# Minibinder mutations against a Streptomyces family I36 peptidase inhibitor

The target was a peptidase inhibitor of family I36 from Streptomyces, or possibly one domain of it.

Target sequence: MRKLATGIAATALVAGFAVGTSGGASAAPATPAAPQYQSCVSGYYCVWTFDSYTGTRYKFQYSNPDWSQTSQAGAYHNDQSSWNSGTSGMGVYLIGDGGRILGCLPDGHGWWHHNPANRGEGNQWTWAC

Starting binder sequence: QLSEEERDAIYDRLFDEALAAEDYYGVLRVLQAAPRARSRELSRRLIEDSRRRGLMHPLNSAQ

Here is the predicted structure of the unmutated complex.
């Protein structure tokens, strides 16, 4: 049942006068939304719970061998995309089960889809990648 | 005093020993402790080994 919930907000807000109405003109809204990975704070490695940098975002400034032991334990085995916003030219290892490297991500790059998904356990900054 | 070549050989040995023992956290510790240039080279070896075993997937970029 996917009913479009009509806001029935029959509030006749004059504050929304004609100007507000014209502000919704479709001719103007060609501006695309900024890519979701741009929310990744400079100097951090960011991990999201859904593909394409969506869902809950976690961020790591330092290497963490075990996310489950951090305040951002929600990332543990719950990683579907990630982005490296590092500023020092370093890549980042995505660390999985038993300390195995799942991938090596250069700065300014991301994985819009982790494959395998949800196997990440930690991250380590590296001069490789 | 050890030469750079001699120091690199020590890190290579520690890396190889950890990898052979399947001590992947040990591998990661060696990579973190090694000098930048050596760590980069050992990391490349690890990544290549992982790809041969099918443990890593190709890099994909922002959508």
């Amino acid at each position: 049942m996917r009913k479009l919930a009509t806001g029935i907000a029959a509030t006749a807000l004059v504050a929304g006068f004609a100007v507000g109405t014209s502000g919704g003109a479709s001719a103007a809204p060609a501006t695309p939304a900024a890519p979701q990975y741009q929310s990744c704070v400079s100097g951090y490695y960011c991990v999201w719970t859904f593909d394409s940098y969506t869902g809950t975002r976690y961020k790591f400034q330092y290497s963490n061998p075990d996310w489950s032991q951090t305040s951002q334990a929600g990332a543990y085995h719950n990683d579907q995309s990630s982005w490296n916003s590092g500023t020092s030219g370093m890549g980042v290892y995505l660390i999985g089960d038993g300390g195995r490297i799942l991938g090596c991500l250069p700065d300014g790059h991301g994985w819009w889809h982790h494959n395998p998904a949800n196997r990440g356990e930690g991250n380590q900054w590296t001069w490789a990648c | 005093q050890l030469s750079e070549e001699e120091r690199d050989a020590i890190y290579d040995r520690l890396f190889d020993e950890a990898l052979a023992a399947e001590d992947y956290y040990g591998v990661l510790r060696v990579l973190q402790a090694a000098p930048r240039a050596r760590s980069r080279e050992l990391s490349r070896r690890l990544i290549e080994d992982s790809r041969r075993r099918g443990l890593m997937h190709p890099l994909n970029s922002a959508q």

All structures and effects on binding were computed, so they are plausible estimates and not measurements.

## Isoleucine 47 to methionine

Mutating binder isoleucine 47 to methionine sharply decreased predicted affinity, so the starting design remained the template, the best design so far. In helix 3, Ile47 had packed against target Tyr93 and Cys104, whereas the candidate could not be placed reliably. A flexible, unbranched chain may have fitted this patch less well.

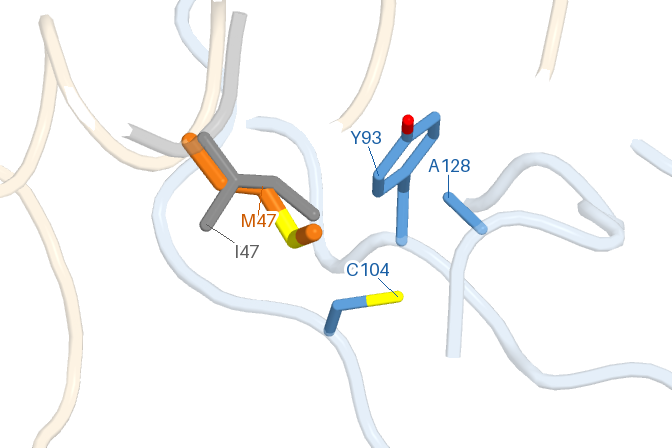
Isoleucine 47 to methionine near target Tyr93, Cys104 and Ala128, with the old side chain gray, the new one orange and target residues blue. These views use one predicted model apiece and draw its polar contacts as dashes; a bond that most other predictions lack is treated as absent in the text.

## Leucine 28 to glutamate

Changing leucine 28 to glutamate was predicted to destabilize the complex severely. From helix 2, Leu28 had rested on target Tyr93, Ile95, Gly99 and Gln124, with a backbone hydrogen bond to Gln124. No dependable binding mode emerged, probably because burying a charge on this largely nonpolar surface was costly.

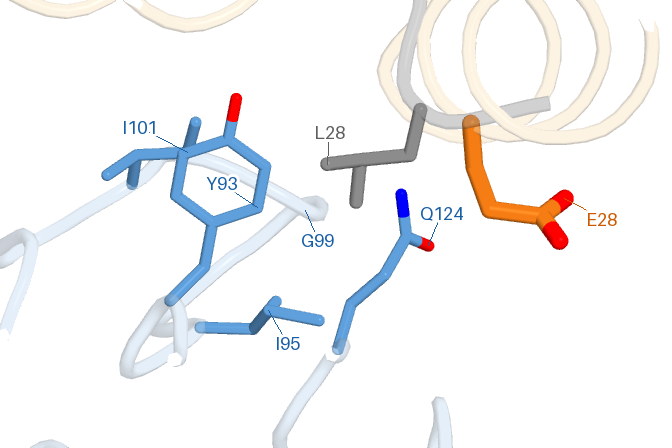
Leucine 28 to glutamate, overlaid on the template's pose, near target Tyr93, Ile95 and Gln124.

## Tyrosine 24 to isoleucine, tyrosine 25 to arginine, arginine 36 to alanine

Together, tyrosine 24 to isoleucine, tyrosine 25 to arginine and arginine 36 to alanine greatly lowered predicted affinity. The helix 2 tyrosines had covered target Gly98, Gly99 and Arg100, while Arg36 in helix 3 had met target Trp127. Flat rings suit the exposed backbone of glycines, but the candidate's placement was uncertain and no single mutation could be blamed.

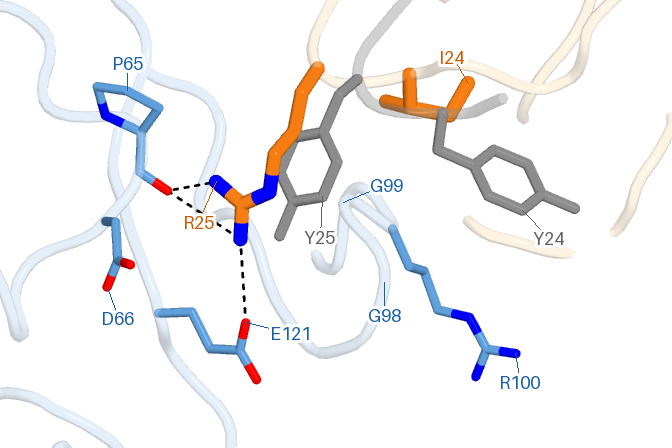
Tyrosine 24 to isoleucine and tyrosine 25 to arginine near target Gly98, Gly99 and Arg100.

## Asparagine 60 to serine

With asparagine 60 changed to serine, predicted affinity fell steeply. Asn60, in the binder's C-terminal loop, had touched target Trp111 and Trp112 and hydrogen-bonded to the backbone of Trp112 and His113. The candidate had no well-defined position, and serine was perhaps too short to bridge the same groups.

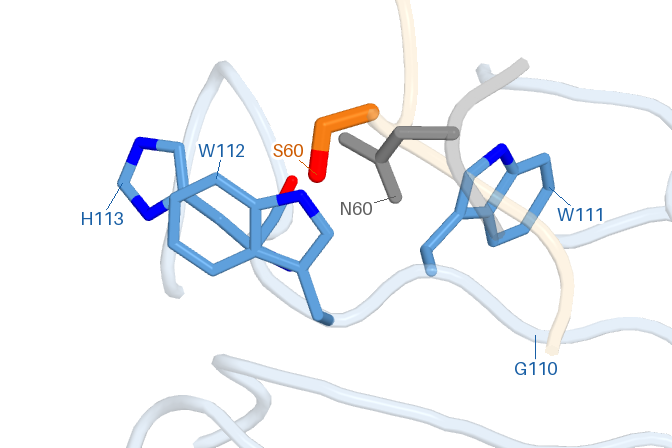
Asparagine 60 to serine, overlaid on the template's pose, near target Trp111, Trp112 and His113.

## Tyrosine 25 to histidine, methionine 56 to arginine, leucine 59 to isoleucine

Combining tyrosine 25 to histidine, methionine 56 to arginine and leucine 59 to isoleucine was predicted to be strongly destabilizing. Tyr25 had lain over target Gly98 and Gly99. In the loop, Met56 had contacted target Ile101 and Gly103, and Leu59 target Pro106 and Trp111. No reliable complex was obtained; a charge beside Ile101 was one possible cause, but it was not tested alone.

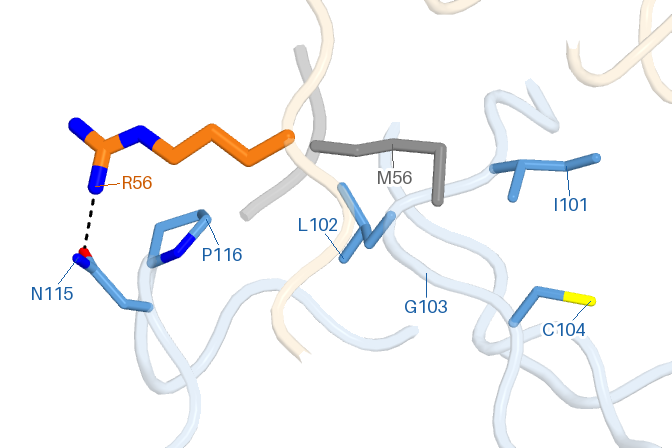
Methionine 56 to arginine near target Ile101, Leu102 and Gly103.

## Tyrosine 24 to threonine

Tyrosine 24 to threonine caused a large decrease in predicted affinity. The ring had lain against target Gly99 and Arg100, and without it the binder's placement became doubtful. Threonine presumably could not cover that stretch or offer arginine an aromatic face.

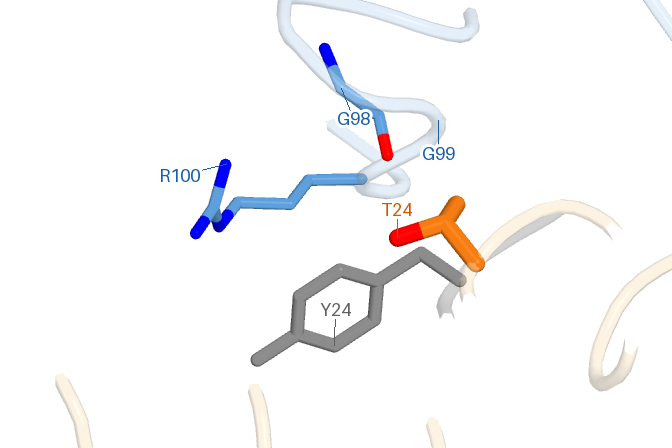
Tyrosine 24 to threonine, overlaid on the template's pose, near target Gly98, Gly99 and Arg100.

## Asparagine 60 to glycine

Replacing asparagine 60 with glycine was predicted to destabilize the complex greatly. Gly60 only grazed target Trp111, and the hydrogen bonds to target Trp112 and His113 disappeared. As with serine, the loop seemed to need the amide's reach, and glycine may also have made it more mobile.

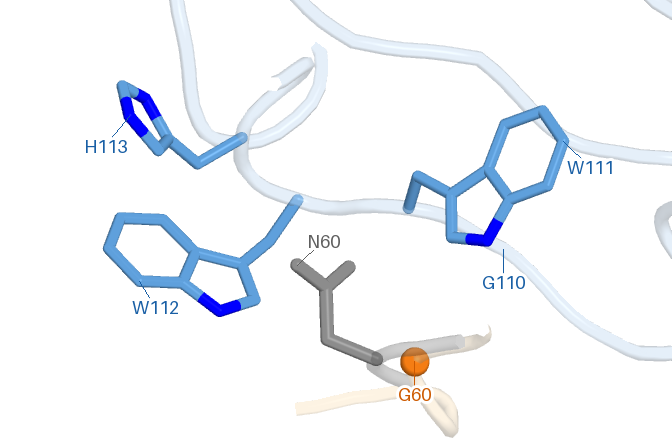
Asparagine 60 to glycine near target Trp111, Trp112 and His113.

## Leucine 28 to phenylalanine, arginine 36 to alanine, asparagine 60 to glutamine

Predicted affinity dropped sharply when leucine 28 to phenylalanine was combined with arginine 36 to alanine and asparagine 60 to glutamine. The original residues had engaged the target at Tyr93 and Ile95, at Trp127, and along Trp111 to His113, respectively. The candidate found no convincing orientation. Crowding by the ring or an overlong amide could have contributed, but the effects were inseparable.

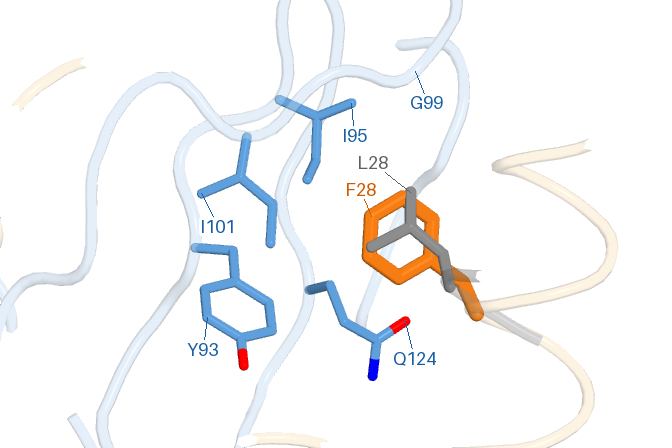
Leucine 28 to phenylalanine near target Tyr93, Ile95 and Gln124.

## Glutamine 32 to arginine, arginine 36 to proline, leucine 55 to tyrosine

Glutamine 32 to arginine, arginine 36 to proline and leucine 55 to tyrosine together greatly increased predicted affinity, and this candidate became the template. In helix 2, Arg32 kept glutamine's contact with target Gln124 and added a hydrogen bond to it. Pro36 still met target Trp127, whose flat ring suits proline. In the loop, Tyr55 packed against target Arg100, which leucine had hardly reached.

Binder Leu46 also gained contact with target Tyr93, and binder Ile47 with target Cys129. The benefit could not be assigned to any one mutation.

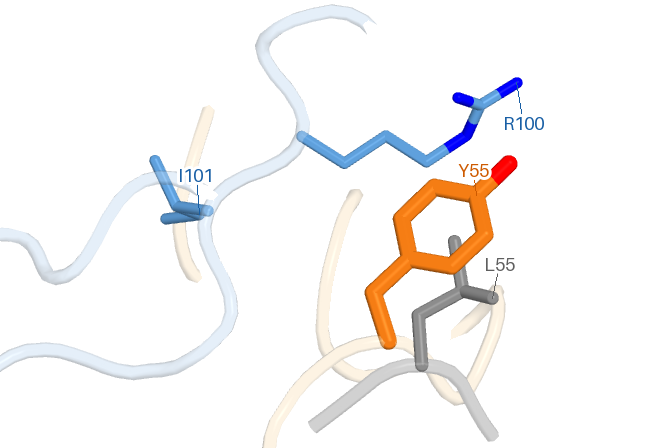
Leucine 55 to tyrosine near target Arg100 and Ile101.

## Tyrosine 25 to phenylalanine

Tyrosine 25 to phenylalanine left predicted affinity essentially unchanged and was not adopted. The ring still covered target Gly98 and Gly99, although the hydrogen bond to the Gly99 backbone was lost, as was one between binder Asn60 and target Trp112. The ring therefore appeared to matter more than its hydroxyl.

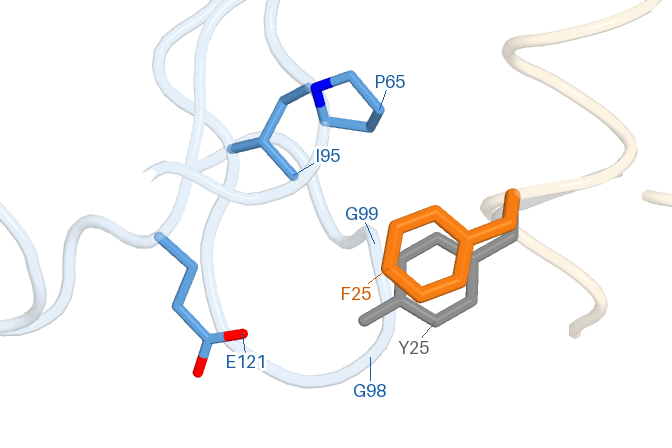
Tyrosine 25 to phenylalanine near target Ile95, Gly98 and Gly99.

## Serine 39 to asparagine

Mutating serine 39 to asparagine was predicted to stabilize the complex, and the mutation entered the template. From helix 3, serine had scarcely reached target Trp127, whereas Asn39 packed against it and hydrogen-bonded to its backbone. The longer polar side chain apparently closed a gap, outweighing the loss of a hydrogen bond between binder Asn60 and target Trp112.

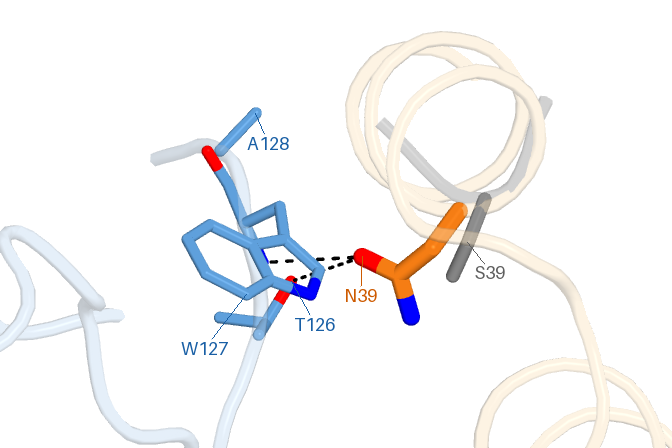
Serine 39 to asparagine near target Thr126, Trp127 and Ala128.

## Tyrosine 24 to glutamine, methionine 56 to isoleucine, proline 58 to leucine

A large fall in predicted affinity followed tyrosine 24 to glutamine, methionine 56 to isoleucine and proline 58 to leucine. Tyr24 had covered target Gly99 and Arg100, Met56 had spanned target Ile101 to Gly103, and Pro58 in the loop had only brushed target Trp111. The candidate's position was unresolved. Given the threonine result, losing Tyr24 was a likely contributor, though freeing the loop from proline might also have mattered.

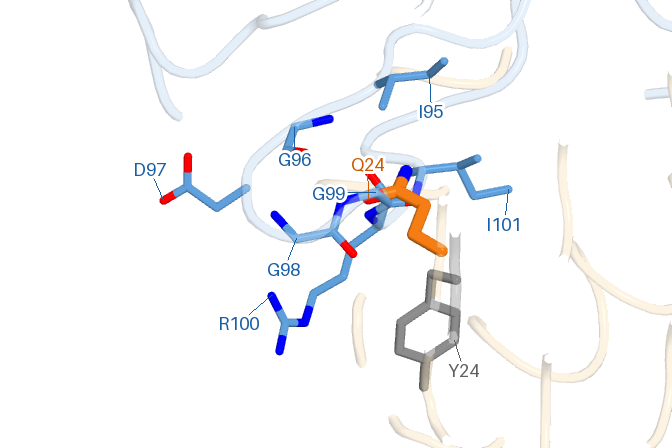
Tyrosine 24 to glutamine, overlaid on the template's pose, near target Gly98, Gly99 and Arg100.

## Proline 36 to valine, arginine 40 to leucine, alanine 62 to tyrosine

Proline 36 to valine, arginine 40 to leucine and alanine 62 to tyrosine jointly decreased predicted affinity, and the template was kept. In helix 3, Val36 and Leu40 preserved packing against target Trp127, and Leu40 added target Ala128. In the loop, Ala62 had sat against target Tyr37 and Trp83, but Tyr62 merely skimmed target His109, Gly110 and Trp112. Binder Asn60 also lost its packing with Trp112. The bulky ring may have displaced the tail, although it was not tested separately.

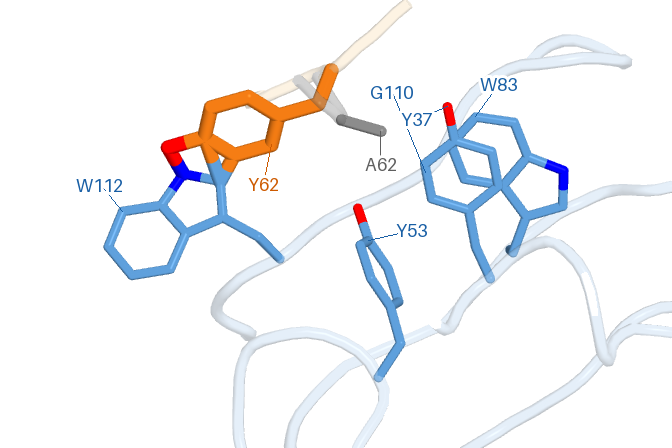
Alanine 62 to tyrosine near target Tyr37, Trp83, Gly110 and Trp112.

## Serine 43 to lysine

Exchanging serine 43 for lysine was predicted to destabilize the complex severely. Ser43 in helix 3 had hydrogen-bonded to target Tyr93 and Thr126, and the candidate could not be positioned with confidence. A long, charged side chain probably had no room where a small hydroxyl had fitted.

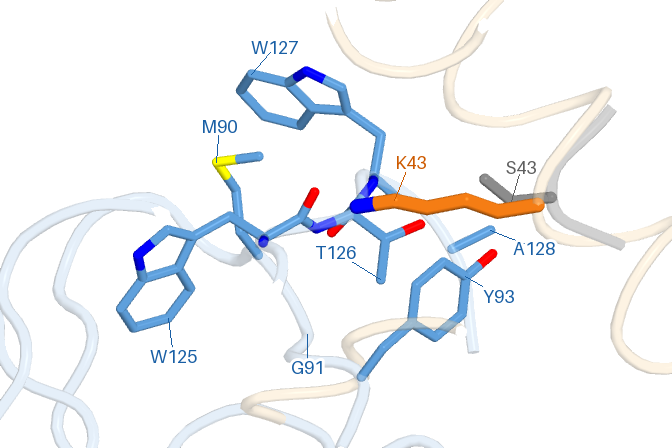
Serine 43 to lysine, overlaid on the template's pose, near target Tyr93, Thr126 and Ala128.

## Methionine 56 to isoleucine

On its own, methionine 56 to isoleucine increased predicted affinity and was carried into the template. Ile56 covered target Ile101, Leu102 and Gly103 just as methionine had, so its stiffer, branched shape may have helped by settling the loop. Its presence in the earlier triple mutant had evidently masked nothing so simple as a poor fit.

Elsewhere, binder Ser43 and Asn60 gained hydrogen bonds to the backbones of target Ala128 and Asn115, respectively, and binder Arg44 reached Ala128. Binder His57 lost its backbone hydrogen bond with target Leu102, while binder Leu59 and Asn60 lost packing with target Trp111 and Trp112, respectively.

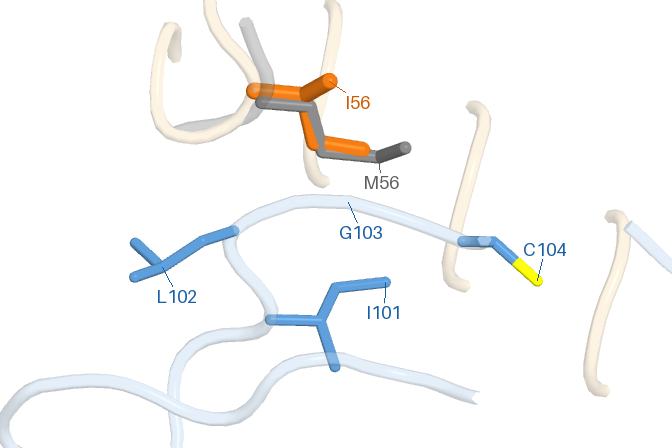
Methionine 56 to isoleucine near target Ile101, Leu102 and Gly103.

## Isoleucine 56 to valine

Shortening isoleucine 56 to valine sharply reduced predicted affinity. Val56 retained target Ile101 but no longer reached Leu102 or Gly103. Binder Asn60 lost its packing and hydrogen bond with target Asn115 and returned to target Trp112. Branching alone thus seemed insufficient without the length to span this strand.

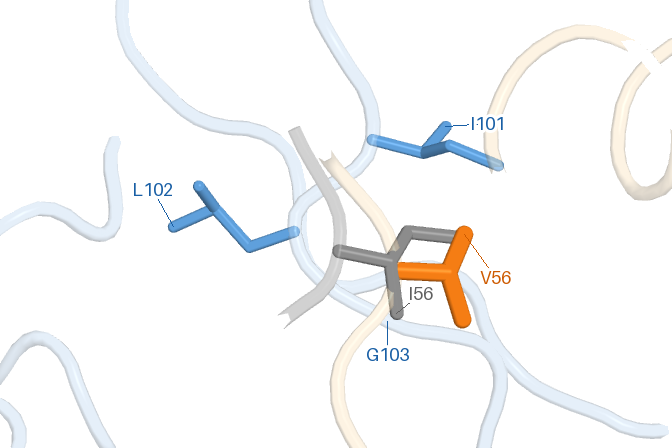
Isoleucine 56 to valine near target Ile101, Leu102 and Gly103.

## Arginine 44 to lysine, isoleucine 47 to phenylalanine, glutamine 63 to glycine

The combination of arginine 44 to lysine, isoleucine 47 to phenylalanine and glutamine 63 to glycine was predicted to destabilize the complex and was not retained. In helix 3, Lys44 largely lost arginine's contact with target Ala128, while Phe47 kept target Cys104 but traded Tyr93 and Cys129 for Ile101. At the C-terminus, Gly63 lacked the former backbone hydrogen bond with target Gly110.

Binder Leu31 and Arg40 lost packing with target Tyr93 and Ala128, respectively, and binder Ser43 now bonded to Tyr93 through backbone. Binder Asn60 gained contact with target Trp111. The larger ring may have shifted helix 3, but the individual effects were not separated.

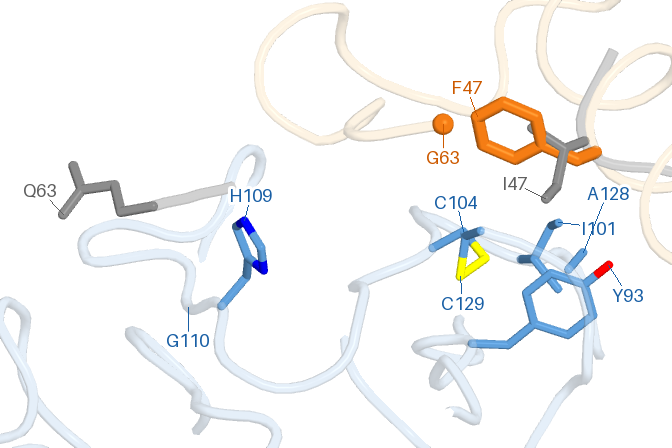
Isoleucine 47 to phenylalanine and glutamine 63 to glycine near target Tyr93, Cys104, Gly110 and Cys129.

## The resulting design

The best design carried Arg32, Pro36, Asn39, Tyr55 and Ile56. Its predicted affinity was far above that of the starting design, and its interface was modelled with confidence.

Final binder sequence: QLSEEERDAIYDRLFDEALAAEDYYGVLRVLRAAPPARNRELSRRLIEDSRRRGYIHPLNSAQ

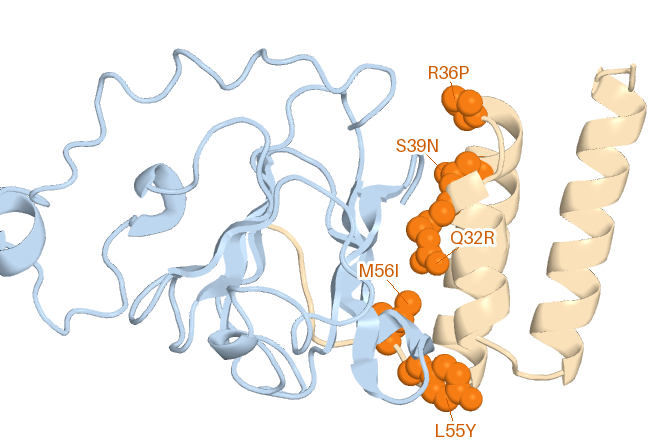
The whole final complex, with the target pale blue, the binder pale orange and side chains that differ from the start as orange spheres.

## What the predictions favored

The predictions favored aromatic rings at binder positions 24 and 25 over target Gly98 to Arg100, with the hydroxyl at 25 dispensable. The nonpolar strand surface around target Tyr93, Ile95, Ile101 and Cys104 suited binder Leu28, Ile47 and Ile56. Shape mattered here, since isoleucine outperformed methionine at both 47 and 56, and valine at 56.

Polar contacts were best served by a small hydroxyl at binder position 43, beside target Tyr93 and Thr126, and by asparagines at 39 and 60, which reached the backbone of target Trp127 and Asn115. Binder Arg32, Pro36 and Tyr55, facing target Gln124, Trp127 and Arg100, were supported only as a group.

The predictions argued against glutamate at binder position 28, lysine at 43 and smaller side chains at 24, 56 or 60. Aromatic rings at 28, 47 and 62 were also suspect, although they were tested only alongside other mutations.